# Mutating a minibinder against a Parabasalia Sm protein

The target is an Sm protein from Parabasalia.

Target sequence: MSEKPMPQDYIRLSMEKRVKVKVQEGQELEGVLHAYDEHYNIILGDVLESIMGLDKNGKFIPVRQNQIDMLFVRGDRIVSIATI

Starting binder sequence: MKKKIKIELDDNNLDIEIETPDETIRVVIKDASKEMLKAAVEYLKKKFKDNPEIKALLDAIEEKLS

The predicted pose of the binder on its target:
Amino acid sequence: MSEKPMPQDYIRLSMEKRVKVKVQEGQELEGVLHAYDEHYNIILGDVLESIMGLDKNGKFIPVRQNQIDMLFVRGDRIVSIATI
Amino acid sequence: MKKKIKIELDDNNLDIEIETPDETIRVVIKDASKEMLKAAVEYLKKKFKDNPEIKALLDAIEEKLS
Repeated sequence: MSEKPMPQDYIRLSMEKRVKVKVQEGQELEGVLHAYDEHYNIILGDVLESIMGLDKNGKFIPVRQNQIDMLFVRGDRIVSIATI
Repeated sequence: MKKKIKIELDDNNLDIEIETPDETIRVVIKDASKEMLKAAVEYLKKKFKDNPEIKALLDAIEEKLS
């Protein structure tokens, strides 16, 4: 029935833990999961935003990083969430 | 010394950019439900409880969301 691959139990168990969130358009977010809703929109705290690019060998590496104290991420932009 | 304080709030958005010699604060919330916005403000009040200027701003934001 769910159209998203992220089960609710996994998100609930990730509350208040540091997670790595991959979003569309080649950005990665790392932060503490503070809240989520039924659409898998999330609020992250103490966020490290990584802009990803390719090195000369074709590997994805962070080419620019920004710090954000709190960021809301819409669920429809999320590719994956992983506890780290 | 240069200070920058920018706060934008409506029913679904909160954008805070504060740059002072003592504090740098960046909050980006766009297209959130009102309930998620209230949850965010509640957490921010706990995070910045020891900064009375920021707490006063967050109290005002919370009042407008009520």

All structures and binding outcomes here are computed predictions, not measurements.

## The helix and strand facing target F72

True or false: M36I makes the minibinder a weaker binder. True, predicted binding is far weaker than for the starting design, which remains the template, the best design so far. Binder M36, in helix 1, nestles among target A35, Y36, D37, I42, I43 and F72. With isoleucine, the binder cannot be placed reliably on the target. Both residues are hydrophobic, so this patch probably needs methionine's reach and flexibility.

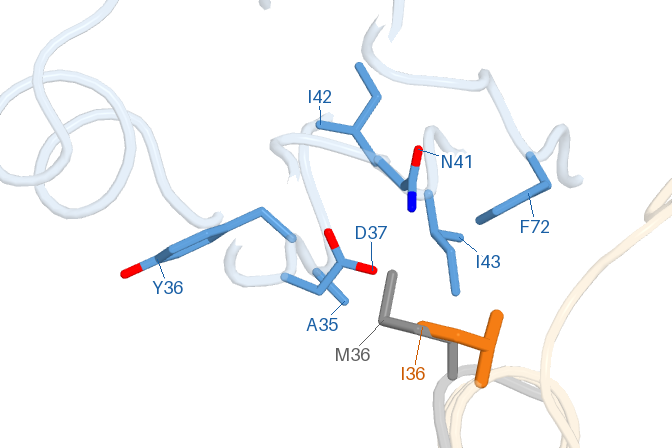
Binder M36I, with the old side chain gray, the new one orange, and target residues including Y36, I43 and F72 blue. In every panel, a dashed line is a polar contact in that particular model; the description keeps to bonds found in a majority of the models.

True or false: with V28M+A32M+A40R+K47R, the binder no longer binds as well as the template. True, it is predicted to bind far less well. In the template, binder V28 pairs its backbone with target M70 and F72, A32 rests on target F72, A40 grazes target I43 and M70, and K47 forms a salt bridge with target D46. The candidate has no dependable binding position. Every replacement is larger, so crowding is plausible, but no single mutation can be blamed.

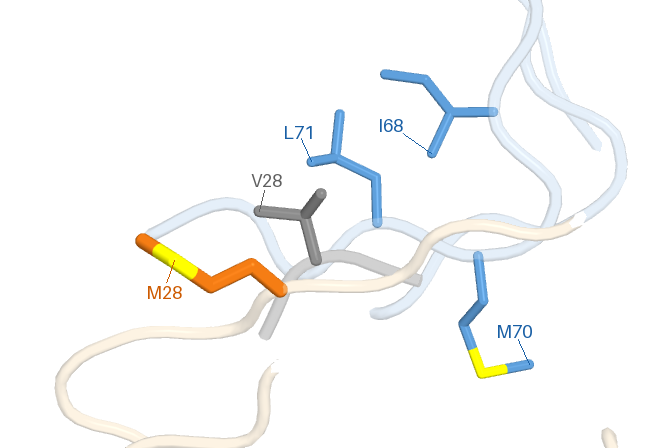
Binder V28M, overlaid on the template's pose, beside target I68, M70 and L71.

Does I25P+R26E+K30I+A40I weaken binding? Yes, the predicted loss is large. Binder I25, K30 and A40 only skim the target, but R26, in strand 3, lies against target I68 and makes backbone hydrogen bonds with D69 and M70. The candidate's placement is too uncertain to show what survives. Proline lacks an amide hydrogen and fits strands poorly, so it may disturb the neighboring pairing, although the other mutations could also contribute.

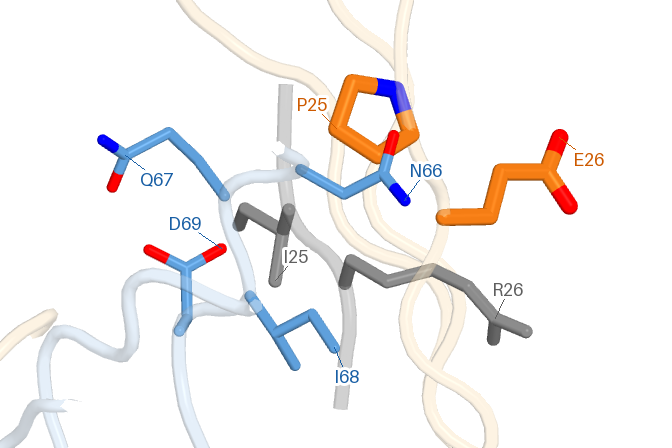
Binder R26E and I25P, overlaid on the template's pose, near target N66, Q67, I68 and D69.

Is I25A+R26E+V27P+L44V any cause for worry about binding? Yes, binding is predicted to become much worse. Binder V27 and L44 both press on target M70, one from the strand and one from the helix, while I25 and R26 sit by target D69. No convincing complex emerges for the candidate. A proline within the pairing strand is a reasonable suspect, but its effect cannot be separated from the charge reversal and the shortened side chains.

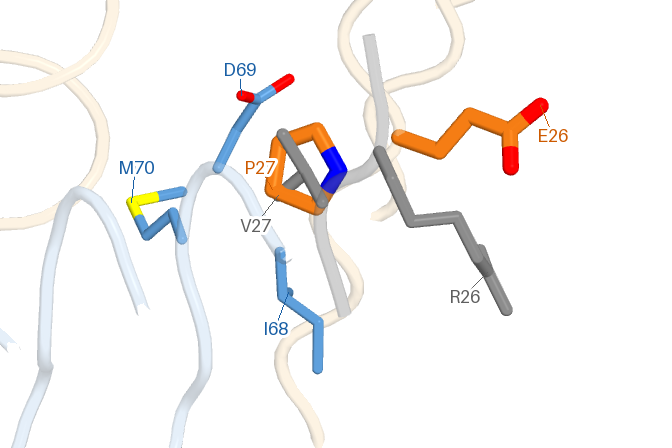
Binder R26E and V27P with target I68, D69 and M70.

True or false: I25Y+M36R loosens the binder's hold on the target. True, the modelled hold is far weaker. In the template, binder I25 hardly reaches target D69, whereas M36 sits against the largely hydrophobic patch around target Y36, I43 and F72. The candidate finds no reliable position. Burying a charged arginine there would probably be costly, though the tyrosine may share responsibility.

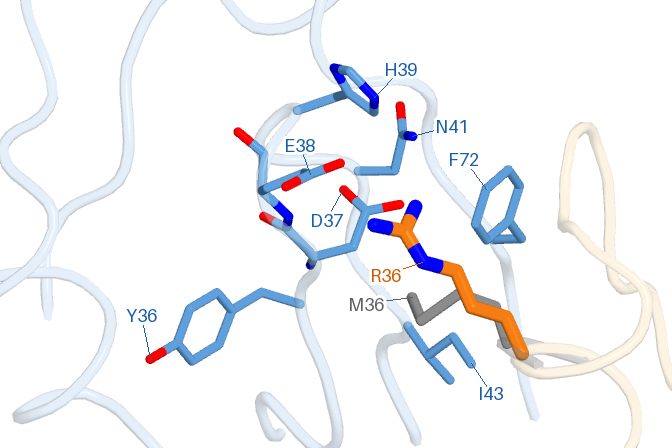
Binder M36R, overlaid on the template's pose, among target residues including Y36, D37, I43 and F72.

## The strand along target I68 to F72

True or false: with R26Y+K47R, binding falls short of the template's. True, the candidate is predicted to bind less well. Binder R26 had leaned on target I68, and binder K47 had paired with target D46, but neither contact can be assessed in the uncertain new complex. Arginine preserves the positive charge at 47, so the cost may come from its different shape, from the aromatic ring at 26, or from both.

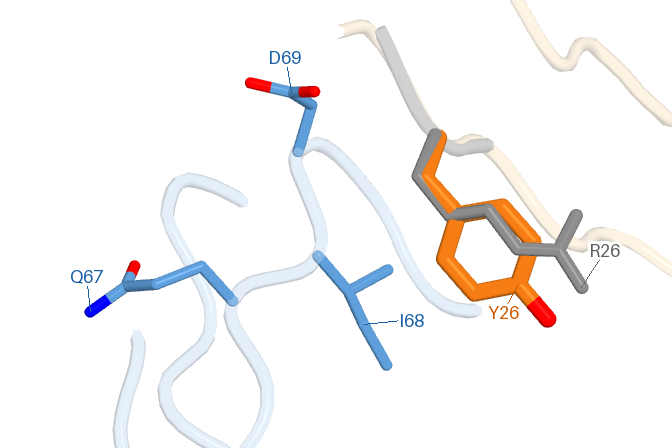
Binder R26Y beside target Q67, I68 and D69.

Does R26Q+A32I weaken binding? Yes, by a wide margin in the prediction. The template sets binder R26 against target I68 and the small loop residue A32 against target F72, while the candidate has no trustworthy placement. Glutamine removes a charge, and isoleucine adds branched bulk where a methyl group sat. Either could matter.

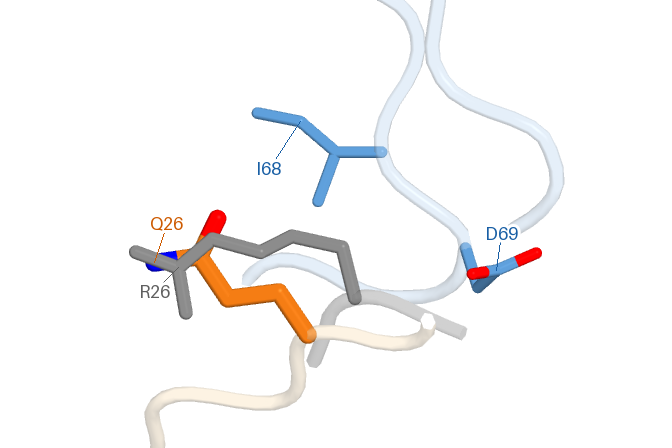
Binder R26Q beside target I68 and D69.

Should I25G raise concern about binding? Yes, binding is predicted to worsen. Binder position 25 only brushes target D69, before and after, so the contacts do not explain the loss. Glycine's flexibility may make strand 3 less stable.

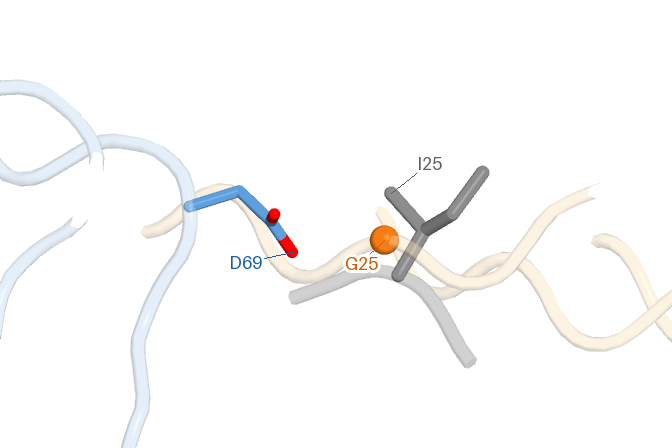
Binder I25G next to target D69.

True or false: V28I+I29L makes this a weaker binder. False, it is predicted to become stronger, and this candidate is the new template. Binder I28 keeps the backbone hydrogen bonds to target M70 and F72 and the contact with L71, and now reaches I68 too. Binder L29 touches target M70 and L71 as well as F72, while binder M36 loses its contact with target D37. The pair seems to improve the hydrophobic fit while preserving strand pairing, though neither mutation is tested alone.

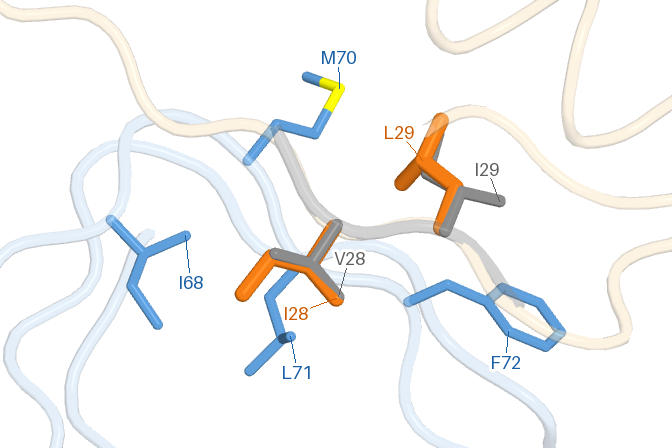
Binder V28I and I29L with target I68, M70, L71 and F72.

True or false: with V27Y, the binder no longer matches the new template. True, its computed binding is far poorer. Binder V27 sits against target M70, and with tyrosine the complex is no longer predicted with confidence. Valine is compact and suits a strand, whereas a large ring probably cannot fit where the binder's strand and helix converge on that methionine.

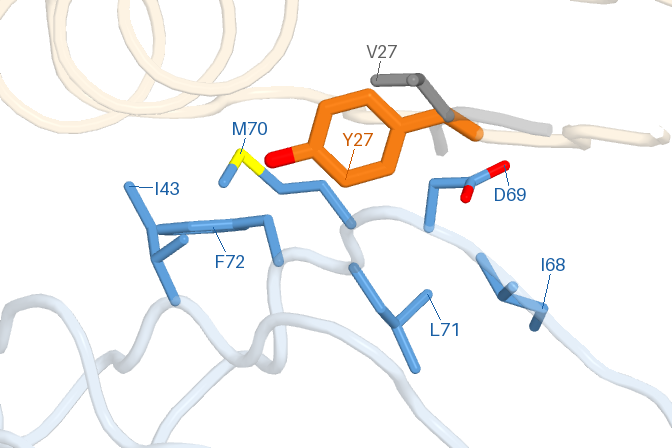
Binder V27Y, overlaid on the template's pose, with target I43 and I68 through F72.

Does L29R weaken binding? Yes, predicted binding drops sharply. Binder L29 lies against target M70, L71 and F72, all nonpolar, and the arginine candidate settles into no clear position. The likely problem is a charge placed where those neighbors cannot compensate for its loss of water.

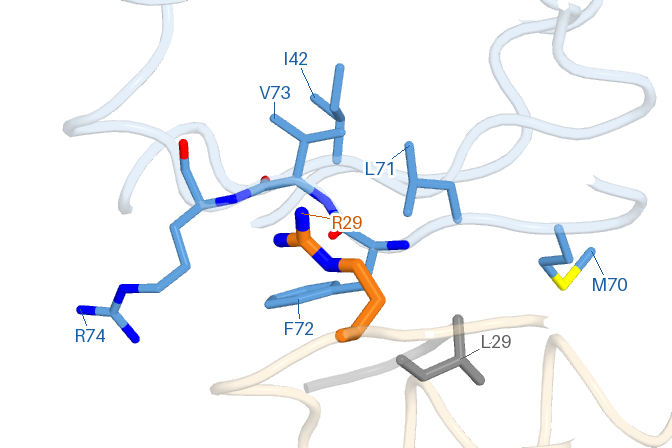
Binder L29R, overlaid on the template's pose, with target I42 and M70 through R74.

## The loop and the face of helix 1

Is there reason to worry about binding with A32L? Yes, it is expected to decline. Leucine in this binder loop contacts target F72 just as alanine does, and gains no other partner. The contacts give no clear cause, but the extra bulk may be awkward beside the ring.

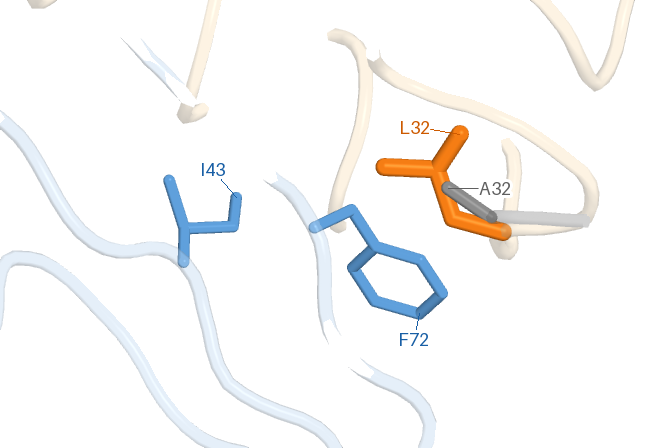
Binder A32L near target I43 and F72.

True or false: M36L gives a weaker binder. True, it is far weaker in the prediction. Binder L36 retains target I43 and F72 and picks up D37, but gives up methionine's contacts with A35, Y36 and I42. The backbone hydrogen bond between binder D31 and target R74 also disappears. Together with M36I, this suggests that a branched side chain of similar size cannot stand in for a long, unbranched one here.

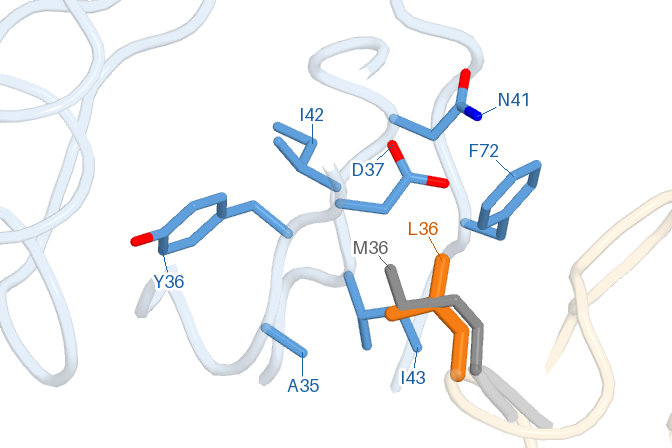
Binder M36L among target residues including A35, Y36, D37, I42, I43 and F72.

True or false: with A32Y, the binder holds the target less well than the template does. True, predicted binding is much worse. Binder A32 fits against target F72, but the tyrosine candidate yields no credible arrangement. Since leucine hurts and the larger tyrosine hurts more, space at this position appears limited.

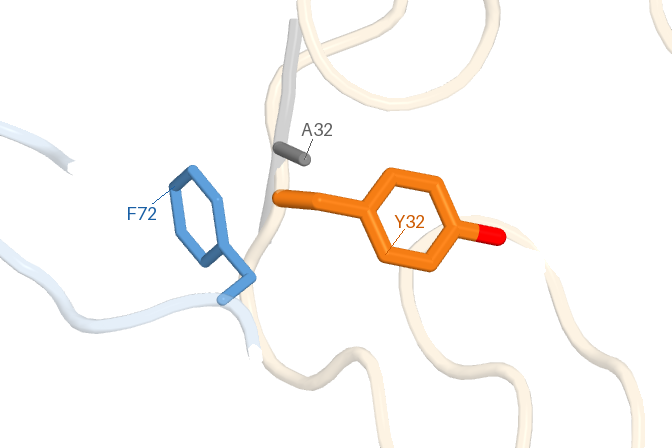
Binder A32Y beside target F72.

Does Y43L weaken binding? No, it greatly strengthens predicted binding, and the mutation joins V28I+I29L in the template. Binder Y43, in helix 1, had rested on target H34 and M70 and formed a hydrogen bond to H34. Leucine gives up that bond, keeps both packing partners and adds target I43. Elsewhere, binder R26 loses its backbone hydrogen bond with target M70. A better fit of the smaller aliphatic side chain to this hydrophobic surface seems to outweigh the lost bonds.

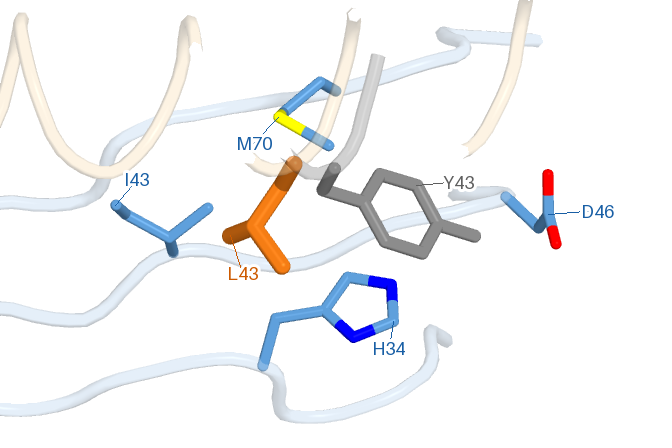
Binder Y43L with target H34, I43, D46 and M70.

## The edges near target R74 and D69

Should I25Y+D31G raise any worry about binding? Yes, a large loss is predicted. Binder Y25 now packs against target D69, but G31 lacks the backbone hydrogen bond that D31 made to target R74. Binder R26 regains its bond with target M70, and binder M36 gains contact with target I42. Against that, binder L29 loses target M70 and L71, and the salt bridge from binder K47 to target D46 breaks. The interface appears to shift unfavorably, though which mutation drives this is unclear.

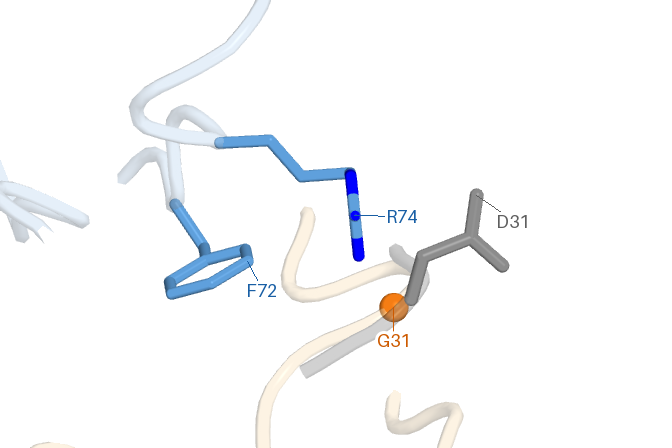
Binder D31G near target F72 and R74.

True or false: E17K+K30R+D31G+A40G makes the binder weaker. False, it is predicted to bind more strongly, and all four mutations enter the template. This time binder G31 keeps the backbone hydrogen bond to target R74, so that bond does not require aspartate. Binder position 17, in strand 2, still has no lasting target contact. Like their predecessors, R30 only grazes target F72 and R74, and G40 target I43 and M70. Binder R26 recovers its backbone bond with target M70, while binder V27 loses its packing there. These modest changes do not clearly explain the gain, and no one mutation can take the credit.

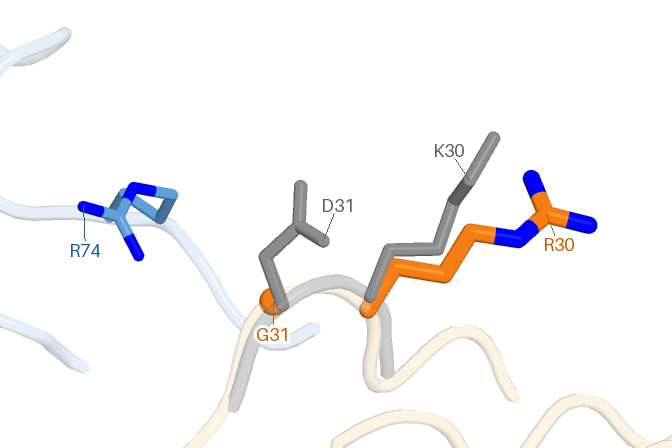
Binder D31G and K30R beside target R74.

True or false: with I25H+S66Q, the binder no longer binds as well as the template. False, predicted binding is about the same, and the template stays unchanged. Binder H25 forms a hydrogen bond to target D69, which isoleucine scarcely reached, while position 66, at the binder's tail, makes no steady contact either way. A hydrogen bond at the rim may add little because water can satisfy the same groups.

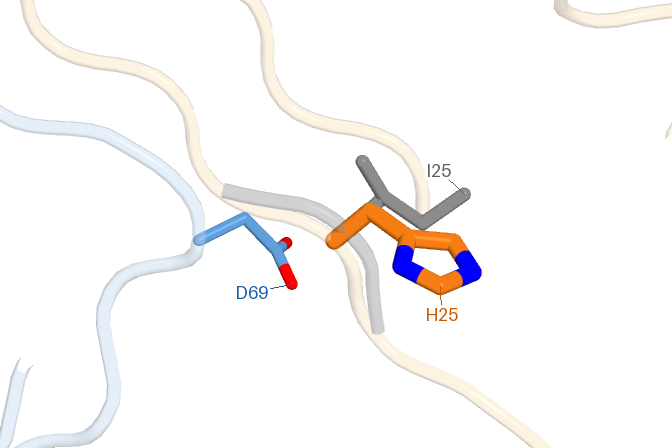
Binder I25H next to target D69.

## The interface as a whole

The best design carries E17K+V28I+I29L+K30R+D31G+A40G+Y43L. It is predicted to bind far better than the starting design, and its interface is modelled with confidence.

Final binder sequence: MKKKIKIELDDNNLDIKIETPDETIRVILRGASKEMLKAGVELLKKKFKDNPEIKALLDAIEEKLS

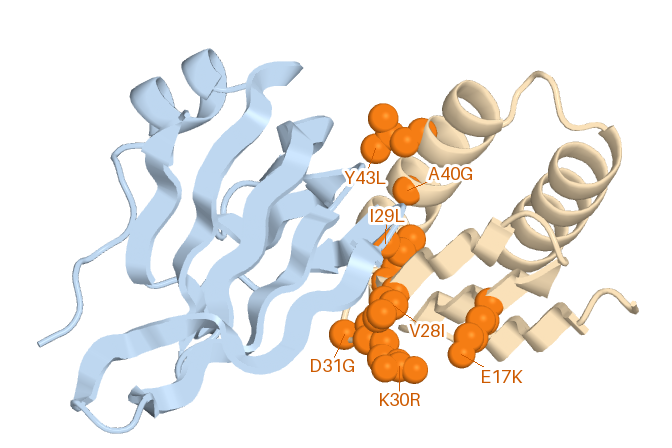
The final complex, with the target pale blue, the binder pale orange, and side chains that differ from the start as orange spheres.

What does this target want from a binder? The predictions favor a strand that pairs with the target's backbone, with binder R26 bonding to target D69 and M70, and binder I28 to target M70 and F72. In the following loop, binder position 31 adds a backbone bond to target R74. Medium-sized aliphatic side chains suit this strand: binder I28 and L29 together cover target I68, M70, L71 and F72. Position 32 does best with a small alanine against target F72.

On the binder's helix, the predictions favor flexible methionine at 36, against target Y36, I43 and F72, and leucine over tyrosine at 43, against target H34, I43 and M70. Binder L44 adds packing on target M70, F48 rests against target D69, and K47 supplies a positive partner for target D46, though none of these is tested alone.

The changes to avoid, by these predictions, are branched replacements for binder M36, bulk at 32, tyrosine at 27, arginine at 29 and glycine at 25. Prolines in the pairing strand and replacements for R26 also look risky, although they appear only alongside other mutations. Overall, the predictions favor a close hydrophobic fit around an intact strand pairing over larger side chains or an extra hydrogen bond at the rim.